Q: The target is a four helix bundle protein from the Microgenomates group, or possibly one domain of it: MTNMNTFRFRKFKVYQDSLKFRKEIRYLIDTYFPKKELYLLSDQLLRATNSVILNIAEGTDRSTDKDFANFLNKSQTSINEIVSCFDIALVDNYISEKVHDDYLFKAIHLVDQLTAFRNKLLKFPSK

The starting design is a minibinder of 64 residues: MSKALKKFIKKTKGYSGEEYIELAYKYLKKYRENQGNAKLRKIYMDFVKHSVRMANKQGAFFNL

How does it sit on the target?

A: All structures and outcomes here are computed predictions, untested by experiment. The binder's second and third helices lie against a helical stretch of the target. Binder residues A24, Y25, L28, V48 and V52 gather around the target's F105, while the binder's K49 and N56 meet the target's I108 and H109, respectively. Salt bridges run from the binder's R32 to the target's E97 and D101, and from the binder's R53 to the target's D112. In the binder's tail loop, F61 and F62 lie along the target's F105, K106 and H109, and L64 reaches the target's K13, D17 and K20.

Q: What does F62D do in the binder's tail?

A: This variant ranks far higher and becomes the running best. The phenylalanine rests against the target's K106 and H109, whereas the aspartate only grazes the target's K20. The binder's L64 loses its contact with that lysine, and its R53 settles closer against the target's D112. An acid near a lysine may favor a different placement of the tail, though so light a contact hardly explains the size of the gain.

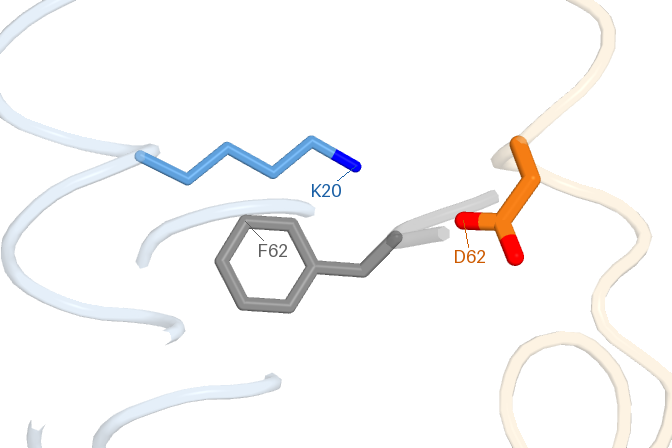
F62D near the target's K20, with the old binder laid onto the new pose, the old side chain in gray, the new one in orange and the target residue in blue. Only one of the repeated predictions is pictured each time, with dashes for its possible hydrogen bonds; a bond that most other predictions lack is treated as absent in the text.

Q: With D62 carried forward, what about R32P in the second helix?

A: Computed binding goes down sharply. The arginine forms salt bridges with the target's E97 and D101 and a hydrogen bond to its H100, while the proline variant has no reliably predicted pose. Proline removes the charge and also tends to disrupt helices, so either effect could be responsible.

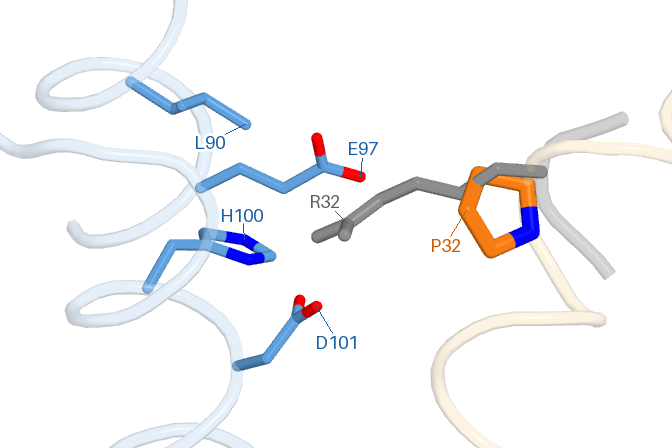
R32P with the target's L90, E97, H100 and D101.

Q: And R53Y, in the third helix?

A: That swap is expected to hurt. Arginine pairs with the target's D112 in a salt bridge, but tyrosine merely brushes it. The likely cost is the loss of a positive charge beside an acidic residue.

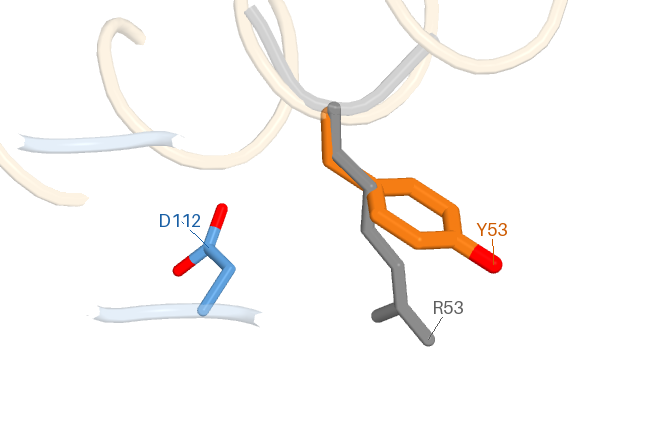
R53Y beside the target's D112.

Q: How does A24I fare in the second helix?

A: It ranks far below the running best. The alanine's methyl group sits against the target's F105, and with isoleucine the binder cannot be placed with confidence. There is probably too little room beside that ring for a larger side chain.

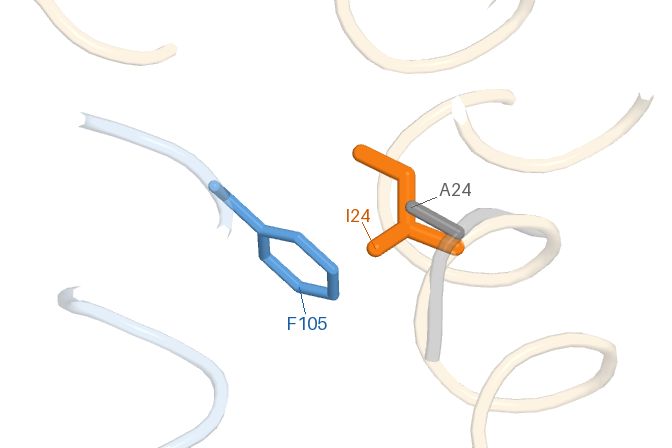
A24I and the target's F105, with the variant laid onto the earlier design's pose.

Q: What happens next door, with Y25F?

A: Predicted affinity is much lower. The tyrosine lies against the target's K98, D101 and F105 and hydrogen bonds to its K98 and D102. Phenylalanine keeps the ring but lacks the hydroxyl, and no dependable pose emerges. This suggests that the polar tip matters among these charged target residues.

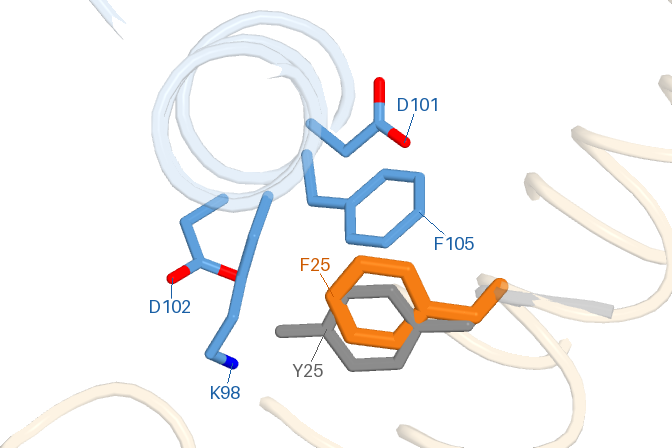
Y25F among the target's K98, D101, D102 and F105.

Q: What does K49L do in the third helix?

A: The variant is expected to be a much weaker binder. The lysine leans on the target's I108, and although leucine might seem a natural partner for isoleucine, the modelled complex becomes uncertain. The contacts do not explain why.

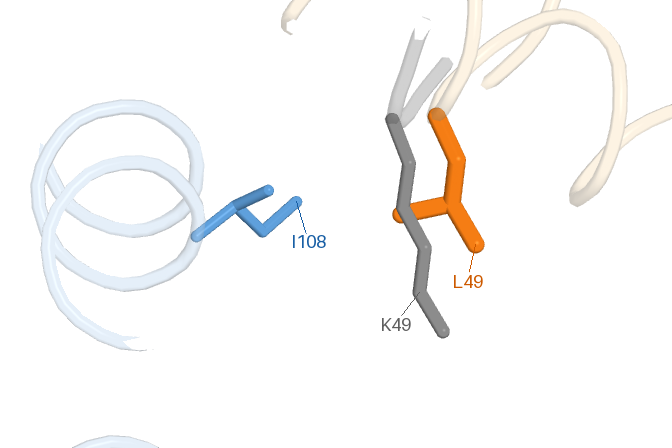
K49L next to the target's I108.

Q: Back in the tail, how does F61L compare?

A: Computed binding goes up a great deal, making this the running best. Phenylalanine contacts the target's F105, whereas leucine lies against the target's H109 and makes a backbone hydrogen bond to its K106. The binder's L64 now rests on the target's D102 and F105. Some contacts go: binder Y25 stops leaning on target K98, and binder R32 loses its packing with target E97 and its hydrogen bond to target H100. The smaller side chain plausibly lets the tail fit more snugly along the target helix, outweighing those losses.

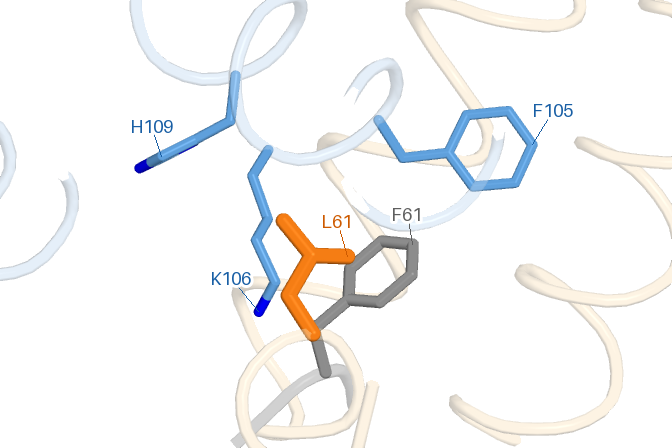
F61L with the target's F105, K106 and H109.

Q: With L61 and D62 both in place, what about R41A in the third helix?

A: It ranks about the same, so the running best keeps R41. Neither arginine nor alanine has a lasting contact with the target here, which fits a position outside the interface.

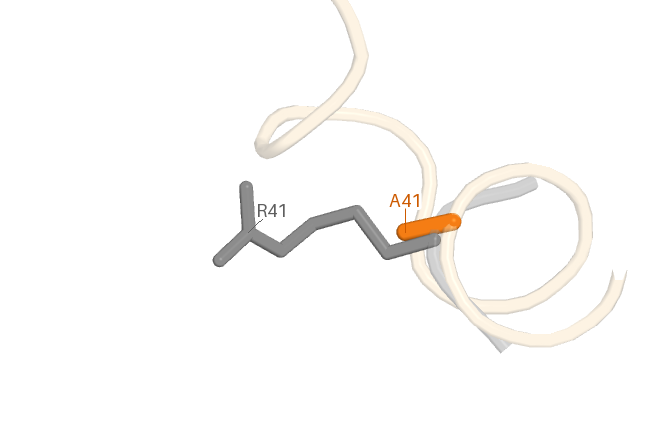
R41A, with no target residue close enough to be drawn.

Q: What comes of A24Y in the second helix?

A: It is expected to hurt badly. Like alanine, tyrosine touches the target's F105, and it adds hydrogen bonds to the target backbone at D101 and F105. But the binder's Y25, L28 and V48 all lose contact with that ring, while its I21, A55 and L61 meet it instead. The bulk seems to rearrange the center of the interface, and together with A24I this argues for a small residue.

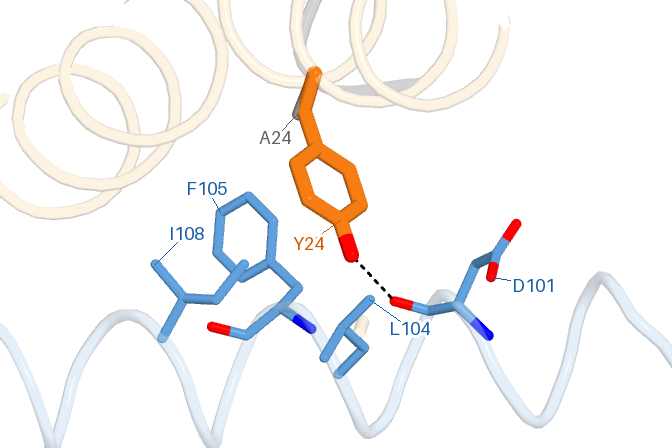
A24Y with the target's D101, L104, F105 and I108.

Q: And Y25Q, one residue along?

A: This variant ranks lower. Glutamine still reaches the target's F105, but it gives up the tyrosine's contact with target D101 and hydrogen bond to target D102. The binder's D62 also ends up near the target's E24, putting like charges together. Both changes may contribute.

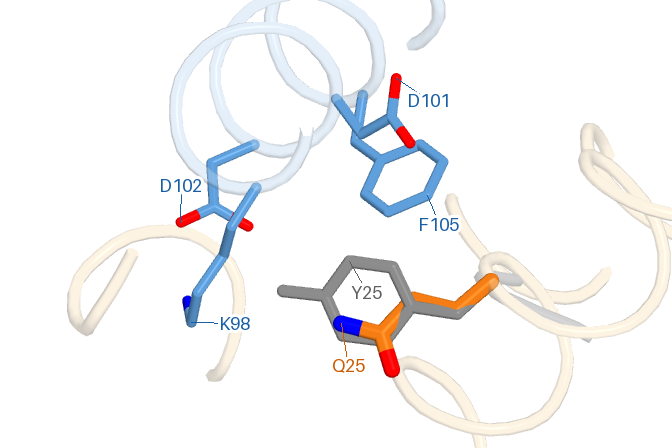
Y25Q among the target's K98, D101, D102 and F105.

Q: How about Y25R at the same position?

A: Predicted affinity is essentially unchanged, and Y25 stays. Arginine lies along the target's K98 and F105 and replaces the hydrogen bond to target D102 with a salt bridge. It appears to cover both roles of the tyrosine, nonpolar contact and a polar link, though repulsion from the nearby K98 may offset any gain.

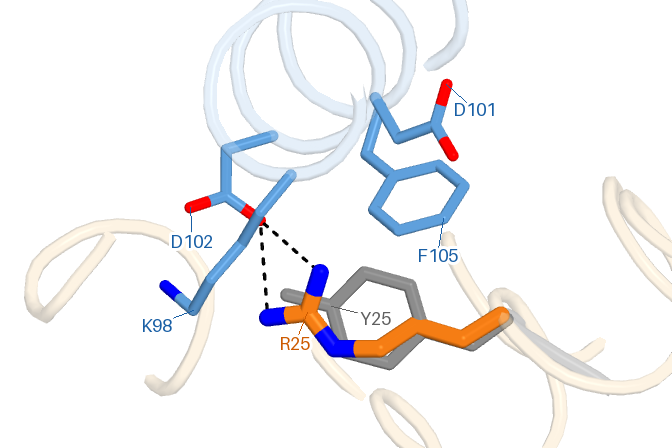
Y25R among the target's K98, D101, D102 and F105.

Q: What does L64E do at the tip of the tail?

A: Computed binding goes down steeply. In the running best, the leucine nestles against the target's D102 and F105, but glutamate finds no stable contact. A negative charge is presumably a poor match for a patch made of an aromatic ring and another acid.

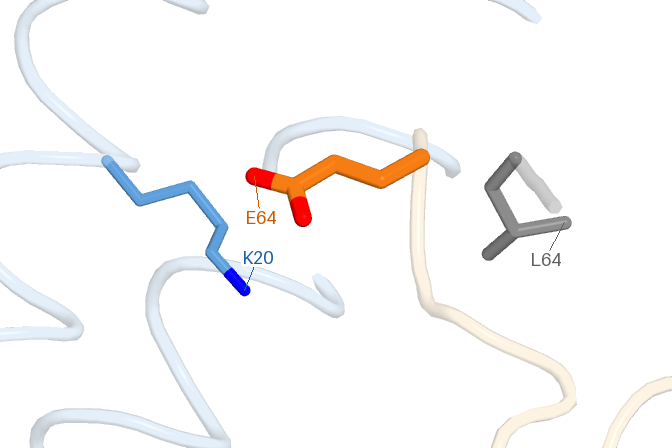
L64E and the target's K20, with the old binder laid onto the new pose.

Q: Where does N56S, in the third helix, rank?

A: About level with the running best, so it is not carried forward. By now the asparagine simply rests against the target's H109. Serine keeps that contact and adds a hydrogen bond to the histidine, which suggests that a polar link here brings little net benefit.

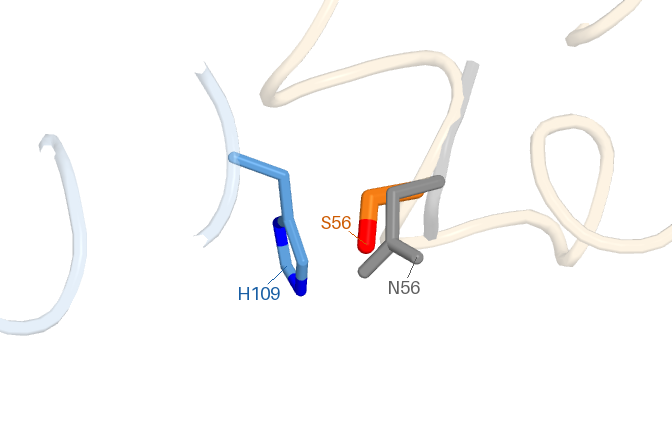
N56S beside the target's H109.

Q: What about S16T, in a binder loop?

A: It is expected to make no real difference, and S16 remains. Neither residue engages the target consistently, so threonine's extra methyl group probably has nothing there to act on.

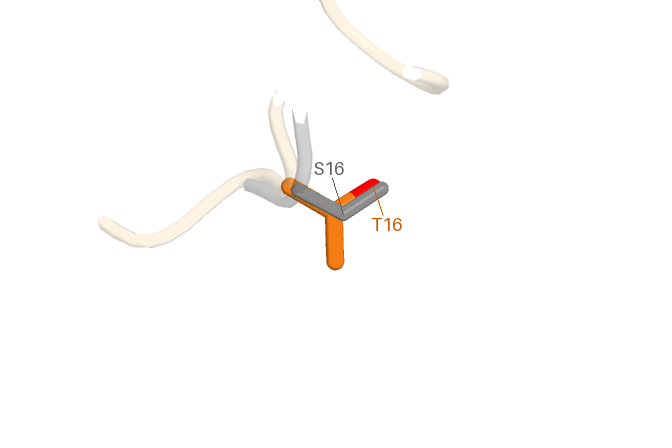
S16T, with no target residue near enough to be shown.

Q: How does R53K fare in the third helix?

A: Computed binding holds about steady, and the running best keeps R53. Lysine only skims the target's D112, where arginine makes a salt bridge. Since tyrosine has similarly faint contact yet ranks lower, positive charge near this acid may matter more than an exact pairing.

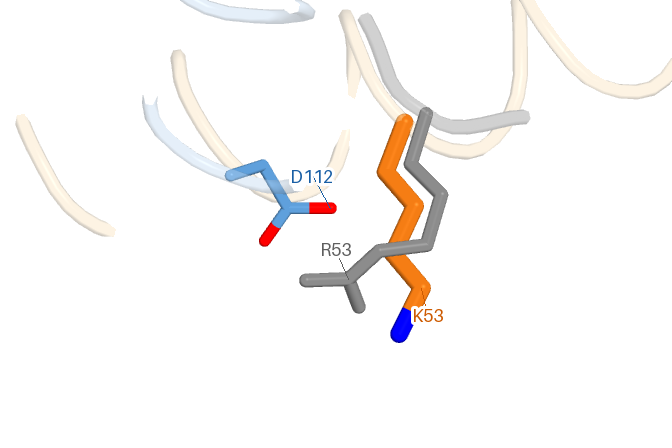
R53K beside the target's D112.

Q: And L64I, in the tail?

A: The variant is expected to bind about as well, so L64 stays. Isoleucine preserves the leucine's contacts with the target's D102 and F105 and adds a backbone hydrogen bond to its K106. This patch seems to accept either shape of branched hydrophobic side chain.

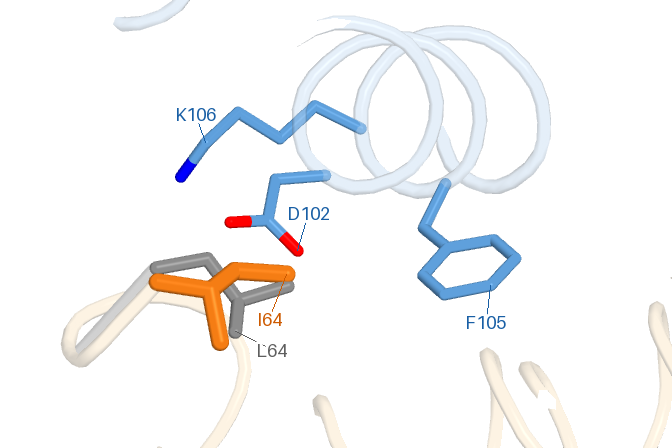
L64I with the target's D102, F105 and K106.

Q: What does L64N do there?

A: Predicted affinity is far lower. Asparagine leaves the target's D102 and F105 and makes only glancing contact with its E24 and Y27. Because a neutral polar residue fares poorly as well as glutamate, the shared problem is probably the loss of hydrophobic contact, rather than charge alone.

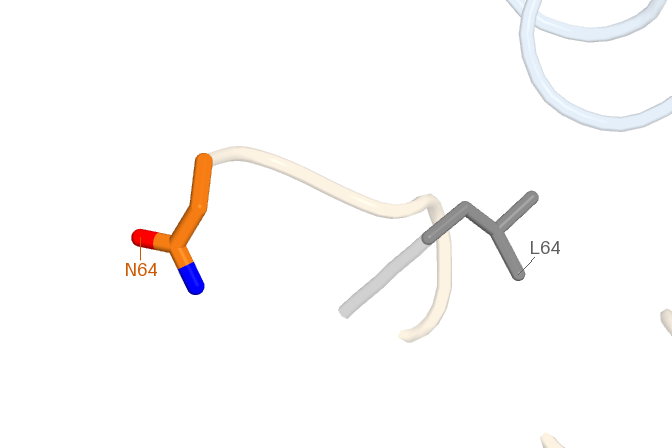
L64N, with the old binder laid onto the new pose and no target residue close enough to be drawn.

Q: What is the result of Y25G in the second helix?

A: It is expected to be a weaker binder. Glycine scarcely reaches the target's F105 and loses the tyrosine's contacts with target D101 and D102, while the binder's D62 again comes near the target's like-charged E24. Every swap here that lacks a polar link to D102 ranks lower, which points to that link being important. The contacts leave open why phenylalanine costs more than removing the side chain altogether.

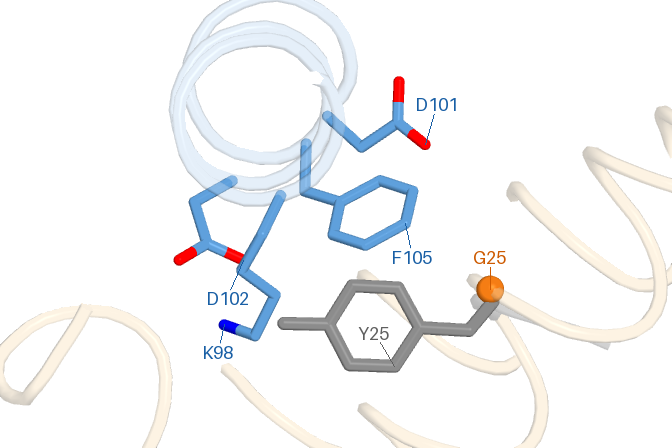
Y25G among the target's K98, D101, D102 and F105.

Q: How does N56A compare, in the third helix?

A: It ranks higher and becomes the running best. Alanine sits against the target's H109 just as asparagine does, so the contacts alone do not account for the gain. Alanine favors helices more than asparagine or serine, and it has no polar side chain to pull away from water, either of which could help.

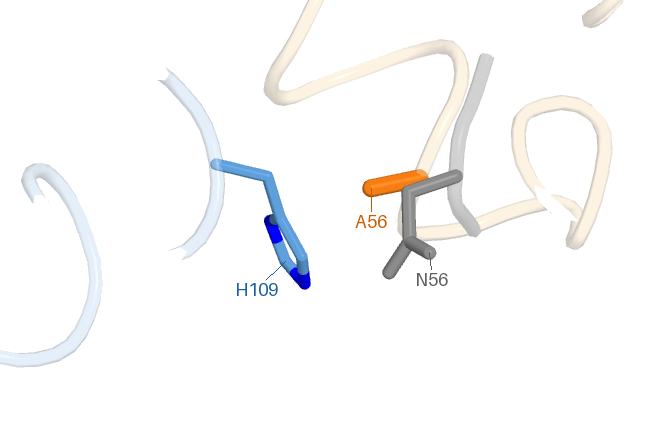
N56A beside the target's H109.

Q: Which design is best overall?

A: The one combining F62D, F61L and N56A, which ranks far higher than the start: MSKALKKFIKKTKGYSGEEYIELAYKYLKKYRENQGNAKLRKIYMDFVKHSVRMAAKQGALDNL

Its interface is confidently predicted. The binder's helices still surround the target's F105, and its A56 and L61 both meet the target's H109. In the tail, D62 forms a salt bridge with the target's K20, and the backbones of L61 and L64 hydrogen bond to the target's K106.

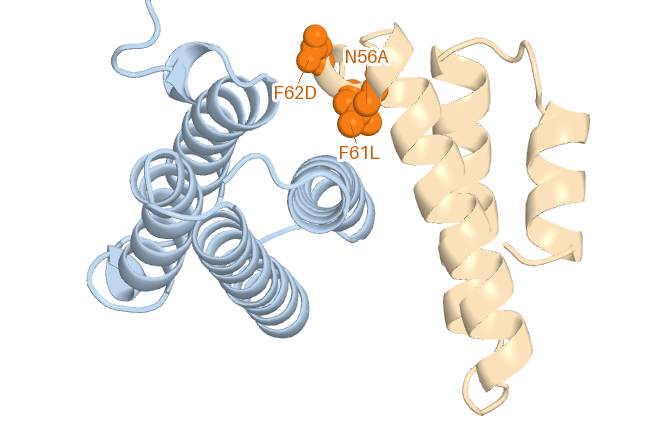
The whole final complex, with the target in pale blue, the binder in pale orange and the side chains that differ from the start as orange spheres.

Q: So what does this target want from a binder?

A: The predictions favor a close hydrophobic fit around the target's F105 and the neighboring L104 and I108, supplied by the binder's A24, L28, V48 and V52, although only A24 is varied among these. They favor a small residue at binder position 24, and tyrosine or arginine at 25, to touch the target's F105 while bonding to its D102. On either side, they favor positive charge facing the target's acids, with arginine at binder position 32 and arginine or lysine at 53. Further along the binder, the preferences are alanine at 56, leucine at 61, aspartate at 62, and leucine or isoleucine at 64.

The binder swaps to avoid, all expected to hurt, are bulk at 24, loss of the polar reach at 25, proline at 32, leucine in place of K49, tyrosine at 53, and a polar or acidic side chain at 64.